Mutating a minibinder against a DUF1090 family protein

The target is a DUF1090 family protein from Enterobacteriaceae, or possibly one domain of it. Its site combines helical surfaces with two loop segments, mixing hydrophobic patches with many acidic side chains.

Target sequence: MKRFLFILSTAFIFNTSFAAAPLPKDVQDFRNLAEECEHFAGEQDSDLDEQRQKELDASLQATCGKAVVQLKTLREKYKNDTALMKVINAYDF

Starting minibinder, 94 residues: SRIEGLARFALRLALEGDEAAYGVLYVLARHAKRRLGDSGEAVDEMMEASSKNEGVRRIVIEMLRELSRTSDEERQLEIIRRYAEKVKEEEEAQ

This is the structural model for those sequences.
Amino acid sequence: MKRFLFILSTAFIFNTSFAAAPLPKDVQDFRNLAEECEHFAGEQDSDLDEQRQKELDASLQATCGKAVVQLKTLREKYKNDTALMKVINAYDF
Amino acid sequence: SRIEGLARFALRLALEGDEAAYGVLYVLARHAKRRLGDSGEAVDEMMEASSKNEGVRRIVIEMLRELSRTSDEERQLEIIRRYAEKVKEEEEAQ
Repeated sequence: MKRFLFILSTAFIFNTSFAAAPLPKDVQDFRNLAEECEHFAGEQDSDLDEQRQKELDASLQATCGKAVVQLKTLREKYKNDTALMKVINAYDF
Repeated sequence: SRIEGLARFALRLALEGDEAAYGVLYVLARHAKRRLGDSGEAVDEMMEASSKNEGVRRIVIEMLRELSRTSDEERQLEIIRRYAEKVKEEEEAQ
């Protein structure tokens, strides 16, 4: 009778490849834009000279206004992705 | 003040029908919340309601007019609180 040695191959097949996927580019671009919007809002002030206020207004429209449009698109695109919706909805545009 | 400057621009955009007003309102609300704590959350609630209710939208526009006229933070707080009450009354009437 042949002896069958069960030398256990502990096939620990689990690697640590469960790292979270990076954010989609459109979500990351939206977040960068929202951060720029907040930056320019932090600089706006009624005590600044008129030229500086106009420059900040234009920057606010270009960043905050664009972010509003992108948020609407992202909410529809990712409406079934609970994790991404939490990231997107951290902004209440 | 920052609130005065942001309110002036948000008002201009809102009167032009430019939806960029919502983005400027968002950053105004975050700043007010930072300054006012729990009372500042009223701006977030008013902004959300204004997207769904034309009567609330008109009330928010009038709040922005008053905010654009004063840099005094105690006055700004009183304005926000007063208009938050008006929005609640409008929602209950709907």

The site includes the target's helical C37, E38, A41, D57, L60, Q61 and K72, its Q44 to D47 loop, and its Y91 to F93 tail. All structures and outcomes here are computed, not measured, and real binding may differ. Each mutant is made from, and compared with, the best binder so far, called the template.

1. What does S to K at position 51 do? Predicted binding is stronger. The serine, in helix 3, has no stable partner on the target, whereas the longer lysine hydrogen-bonds to the backbone of target F93. Binder R2 also gains a hydrogen bond to the backbone of target Q44. K51 joins the template.

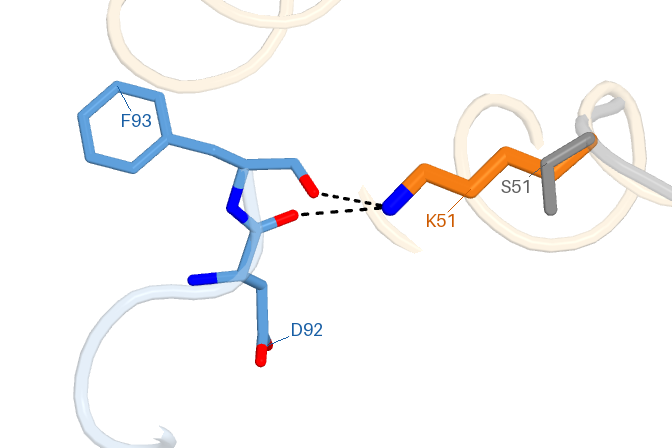
S to K at position 51 near target D92 and F93, with the old side chain gray, the new one orange and target residues blue. Here and below, any dashes link polar atoms that lie close in one sampled model; the discussion ignores those that don't recur across predictions.

2. How does V to R at position 27 fare? The modelled interface deteriorates sharply. In helix 2, valine rests against target C37, E38 and A41. Arginine forms a salt bridge with E38 but leaves the other two, and the binder shifts, losing hydrogen bonds to target G42 and S46. This patch probably suits a compact hydrophobic side chain.

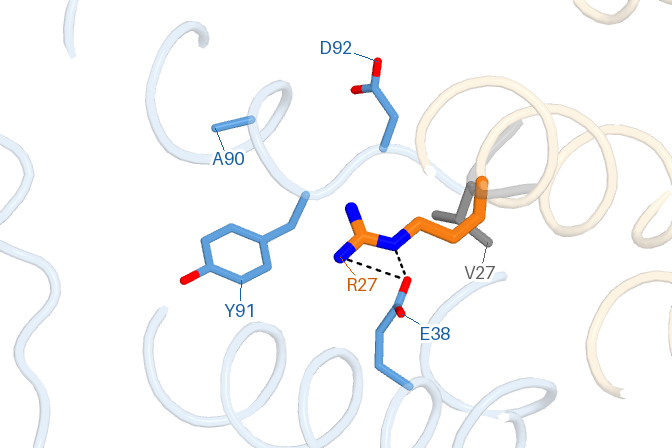
V to R at position 27 with target E38 and A90 to D92, the old binder overlaid on the new pose.

3. What if F to E at position 9 accompanies K to S at position 51? This mutant is a much poorer predicted binder. In helix 1, phenylalanine lies across target D57, L60 and Q61. Glutamate touches target Q44 and L60 but brings negative charge near D57, which loses its salt bridge with binder R8. Serine gives up the hydrogen bond to target F93, so both mutations may contribute.

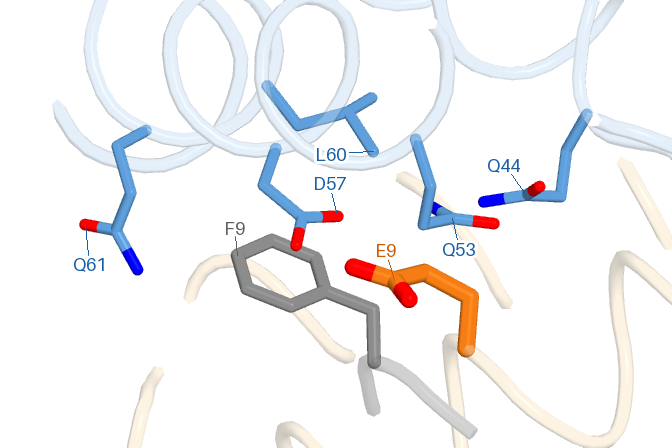
F to E at position 9 with target Q44, Q53, D57, L60 and Q61.

4. What follows from E to N at position 4? It is computed to be highly unfavorable. The helix 1 glutamate both presses against target S46 and hydrogen-bonds to it, while the shorter asparagine hardly reaches it. Lost contact with this loop is a plausible cause.

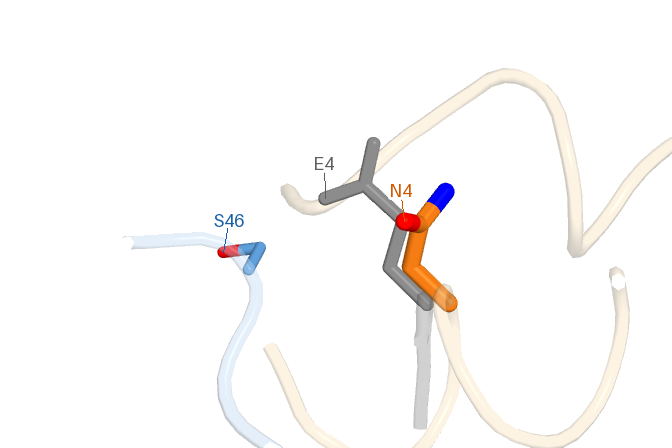
E to N at position 4 beside target S46.

5. What is the effect of E to R at position 48? The modelled interface improves. Glutamate in helix 3 sits close to the likewise negative target D92, and arginine turns that likely repulsion into a salt bridge. R48 is carried forward alongside K51.

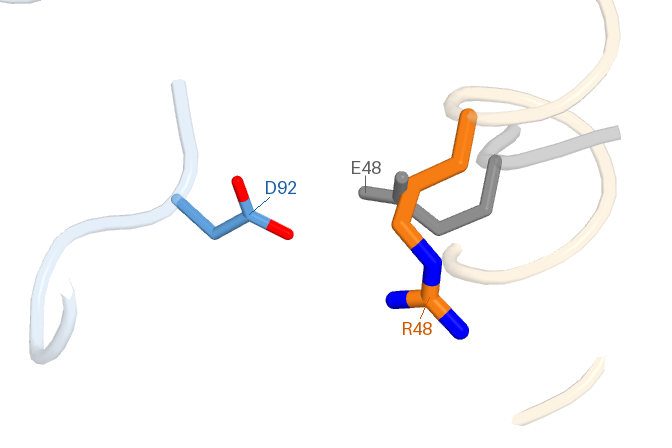
E to R at position 48 beside target D92.

6. How about E to R at position 4? Predicted binding is about the same, and the template keeps glutamate. Arginine loses the hydrogen bond to target S46 but still lies against it. Taken with the asparagine mutant, this suggests that reach matters more here than negative charge or that particular bond.

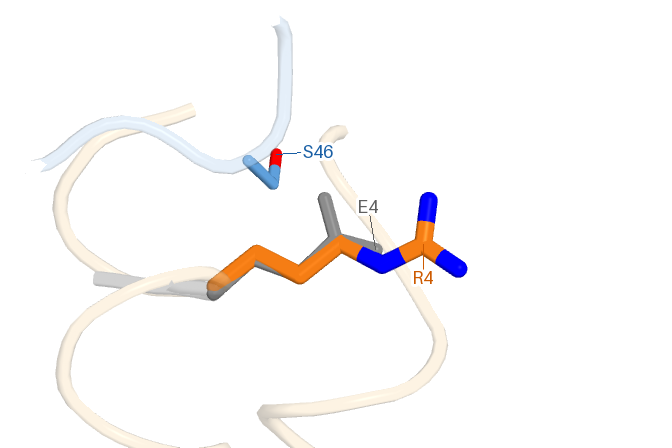
E to R at position 4 beside target S46.

7. What happens with Y to F at position 22? It is computed to be roughly neutral and is not kept. Either ring on helix 2 only grazes target V68, so the tyrosine hydroxyl appears to add little to the interface.

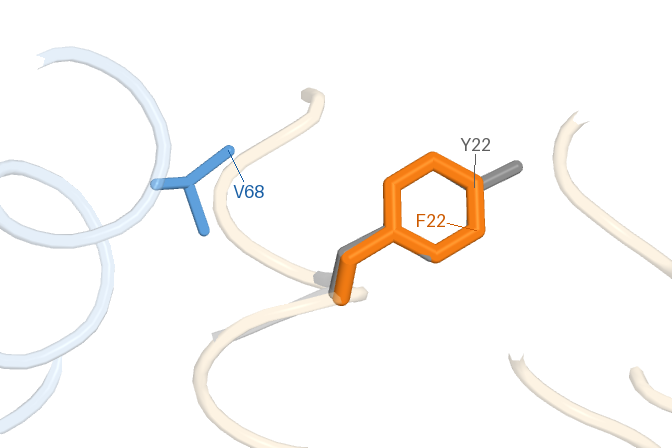
Y to F at position 22 near target V68.

8. How does R to K at position 12 compare? The mutant is a similar predicted binder, and arginine stays. On helix 1, arginine forms a salt bridge with target D57, while lysine finds no lasting contact. That bridge seems dispensable, at least while the positive charge remains.

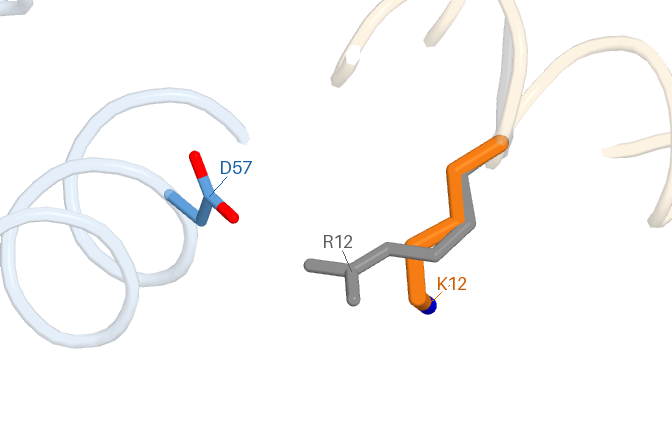
R to K at position 12 near target D57.

9. What comes of F to L at position 9? Predicted binding hardly changes, and the template keeps phenylalanine. Leucine still covers target D57 and L60 but not Q61, which binder L13 and A20 now touch. A smaller hydrophobic residue seems adequate, perhaps because its neighbors compensate.

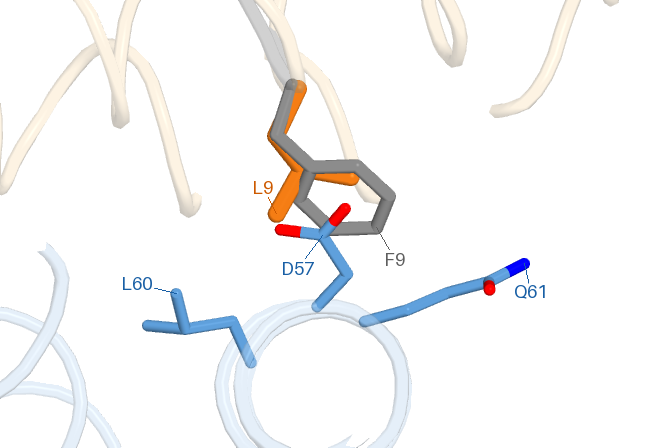
F to L at position 9 with target D57, L60 and Q61.

10. What do S to Y at position 1 and Y to V at position 26 do together? The pair is computed to be very unfavorable. In the template, the backbone of binder S1 hydrogen-bonds to target D45 and S46, and binder Y26 in helix 2 lies along target Y91, D92 and F93. The mutant cannot be placed reliably on the target, so its contacts are unknown and neither mutation can be singled out.

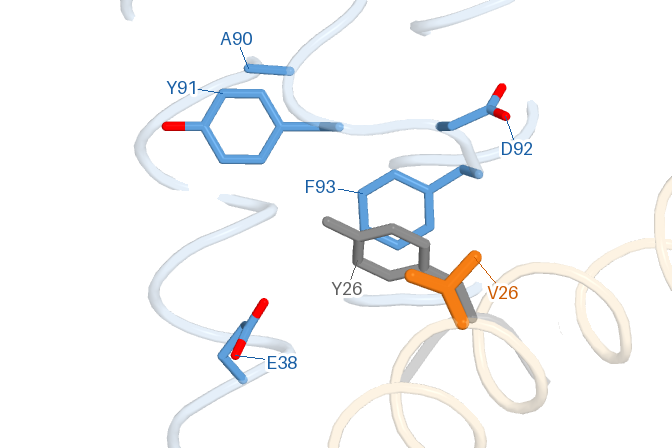
Y to V at position 26, overlaid on the template's pose, with target E38 and A90 to F93.

11. What about E to R at position 4 with A to L at position 29? This is a better predicted binder, and both mutations enter the template. Arginine again touches target S46 without the hydrogen bond, while position 29 in helix 2 has no stable target contact before or after. Elsewhere, binder L6 reaches target L60 and binder K51 bonds to the backbone of target D92, though some contact with target G42 and E38 is lost. Since R4 alone is neutral, L29 probably matters, by itself or with R4, perhaps by adjusting the binder's internal packing.

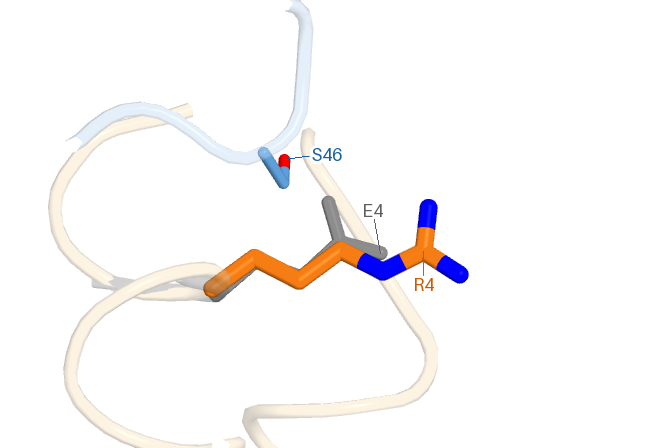
E to R at position 4 next to target S46.

12. How do E to D at position 19 and Y to V at position 26 fare? Predicted binding is weaker. The helix 2 glutamate touches target V68 and forms a salt bridge with target K72, and the shorter aspartate does neither. Valine retains only F93 of the target's tail. Both mutations sacrifice reach, and either could be responsible.

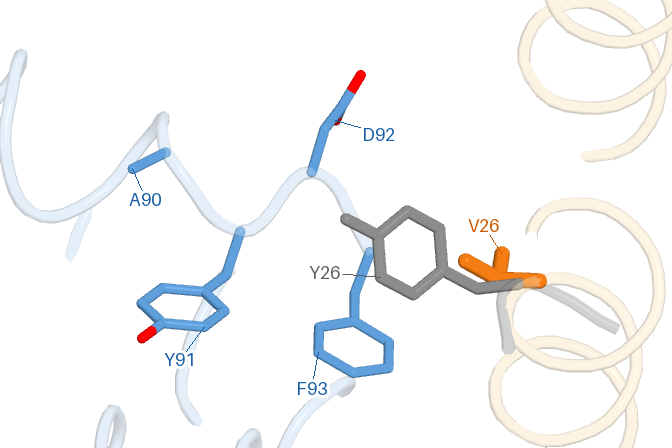
Y to V at position 26 with target A90, Y91, D92 and F93.

13. What does I in place of arginine, R to I at position 2, bring? Predicted binding is far weaker. Arginine, at the start of helix 1, rests on target G42, whereas the mutant has no dependable placement. A branched, uncharged side chain may be a poor match for the acidic surroundings.

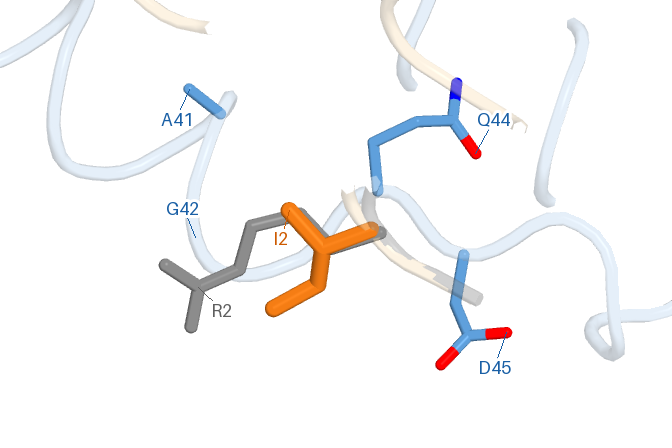
R to I at position 2, overlaid on the template's pose, with target A41, G42, Q44 and D45.

14. And R to E at position 2? The result is a far poorer predicted binder. Glutamate rests on target G42 just as arginine does, so the contacts do not explain it. With target E38 and D45 nearby, a preference for positive charge would fit both mutants at this position.

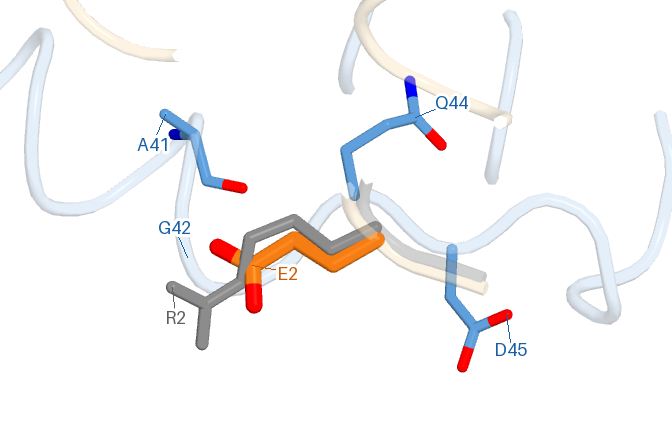
R to E at position 2 with target A41, G42, Q44 and D45.

15. What results from G to A at position 5 plus Y to I at position 26? The modelled interface deteriorates greatly. In helix 1, glycine only brushes the target's loop, while alanine presses on its Q44, D45 and S46. Isoleucine keeps target F93 but loses Y91 and D92. Crowding at the loop, reduced coverage of the tail or both could be the cause.

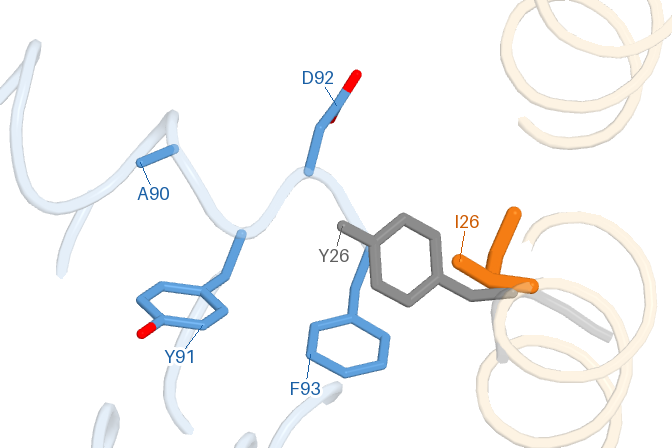
Y to I at position 26 with target A90, Y91, D92 and F93.

16. How do L to V at position 13 and G to A at position 23 compare with the template? They are computed to be unfavorable. Position 13 in helix 1 only skims target Q61 either way. In helix 2, glycine lightly meets target C37, C64, V68 and F93. Alanine fits more closely against C64 and F93, but binder L6, Y26 and V27 lose target L60, Y91 and C37, respectively. The added methyl may wedge the surfaces apart, though its effect is not isolated.

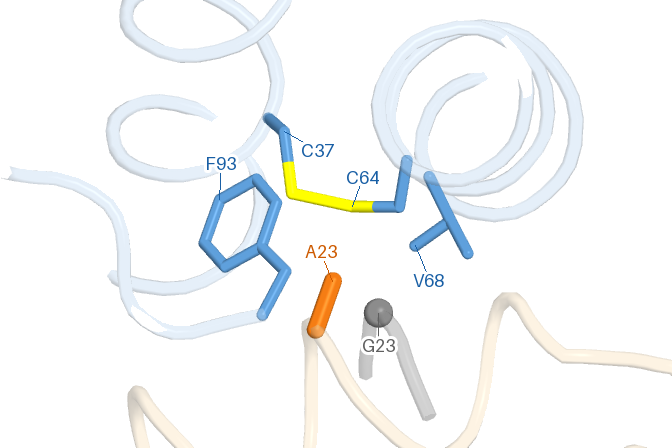
G to A at position 23 with target C37, C64, V68 and F93.

17. What if L to F at position 6 is paired with G to Y at position 23? Predicted binding is much weaker. The helix 1 leucine nestles against target A41, Q44 and L60, and the glycine lies close to the target's surface. With two aromatic rings added, no trustworthy arrangement of the complex emerges. Excess bulk at either position is a reasonable guess.

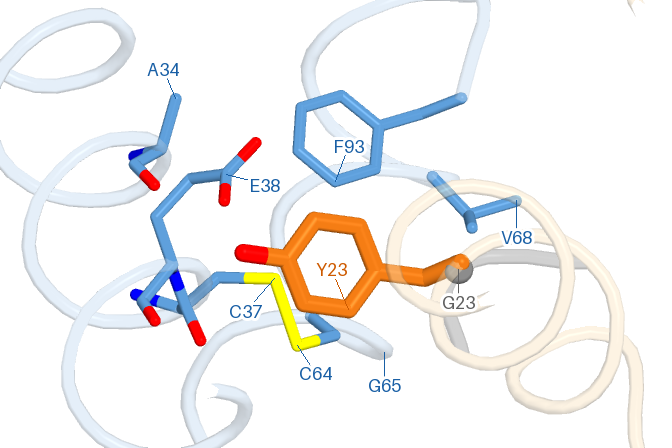
G to Y at position 23, overlaid on the template's pose, with target residues including C37, C64, V68 and F93.

The best design overall is mutant 11, a far better predicted binder than the start, with a confidently modelled interface. It carries E to R at position 4, A to L at position 29, E to R at position 48 and S to K at position 51.

Final sequence: SRIRGLARFALRLALEGDEAAYGVLYVLLRHAKRRLGDSGEAVDEMMRASKKNEGVRRIVIEMLRELSRTSDEERQLEIIRRYAEKVKEEEEAQ

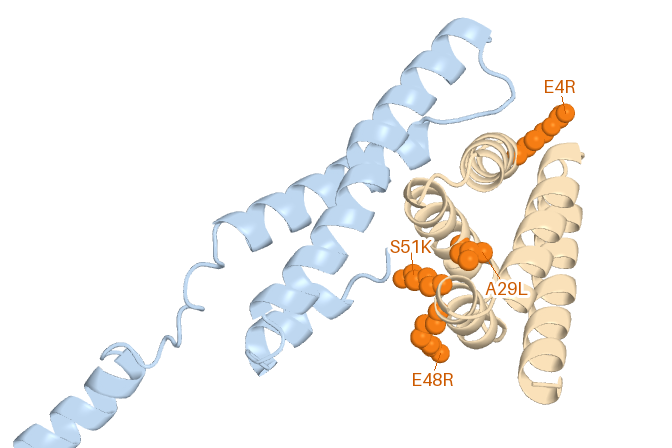
The final complex, with the target pale blue, the binder pale orange and side chains that differ from the start as orange spheres.

The predictions favor a snug hydrophobic center: binder L6 against target A41, Q44 and L60, F or L at position 9 over target L60, and compact V27 against target C37 and A41. They also favor keeping binder Y26 along the target's tail, glycines at positions 5 and 23, and E19 opposite target K72, although these preferences rest on paired mutations. Binder L29 may help indirectly.

Around that center, the predictions favor positive side chains facing the acidic surface, with R at position 2, and R at 48 and K at 51 toward target D92. Position 4 does best with a long side chain, E or R, that reaches target S46. They argue against negative charge at binder positions 2 and 48 and probably 9, arginine at 27, shortened side chains that lose their partners, and added bulk where the surfaces already meet.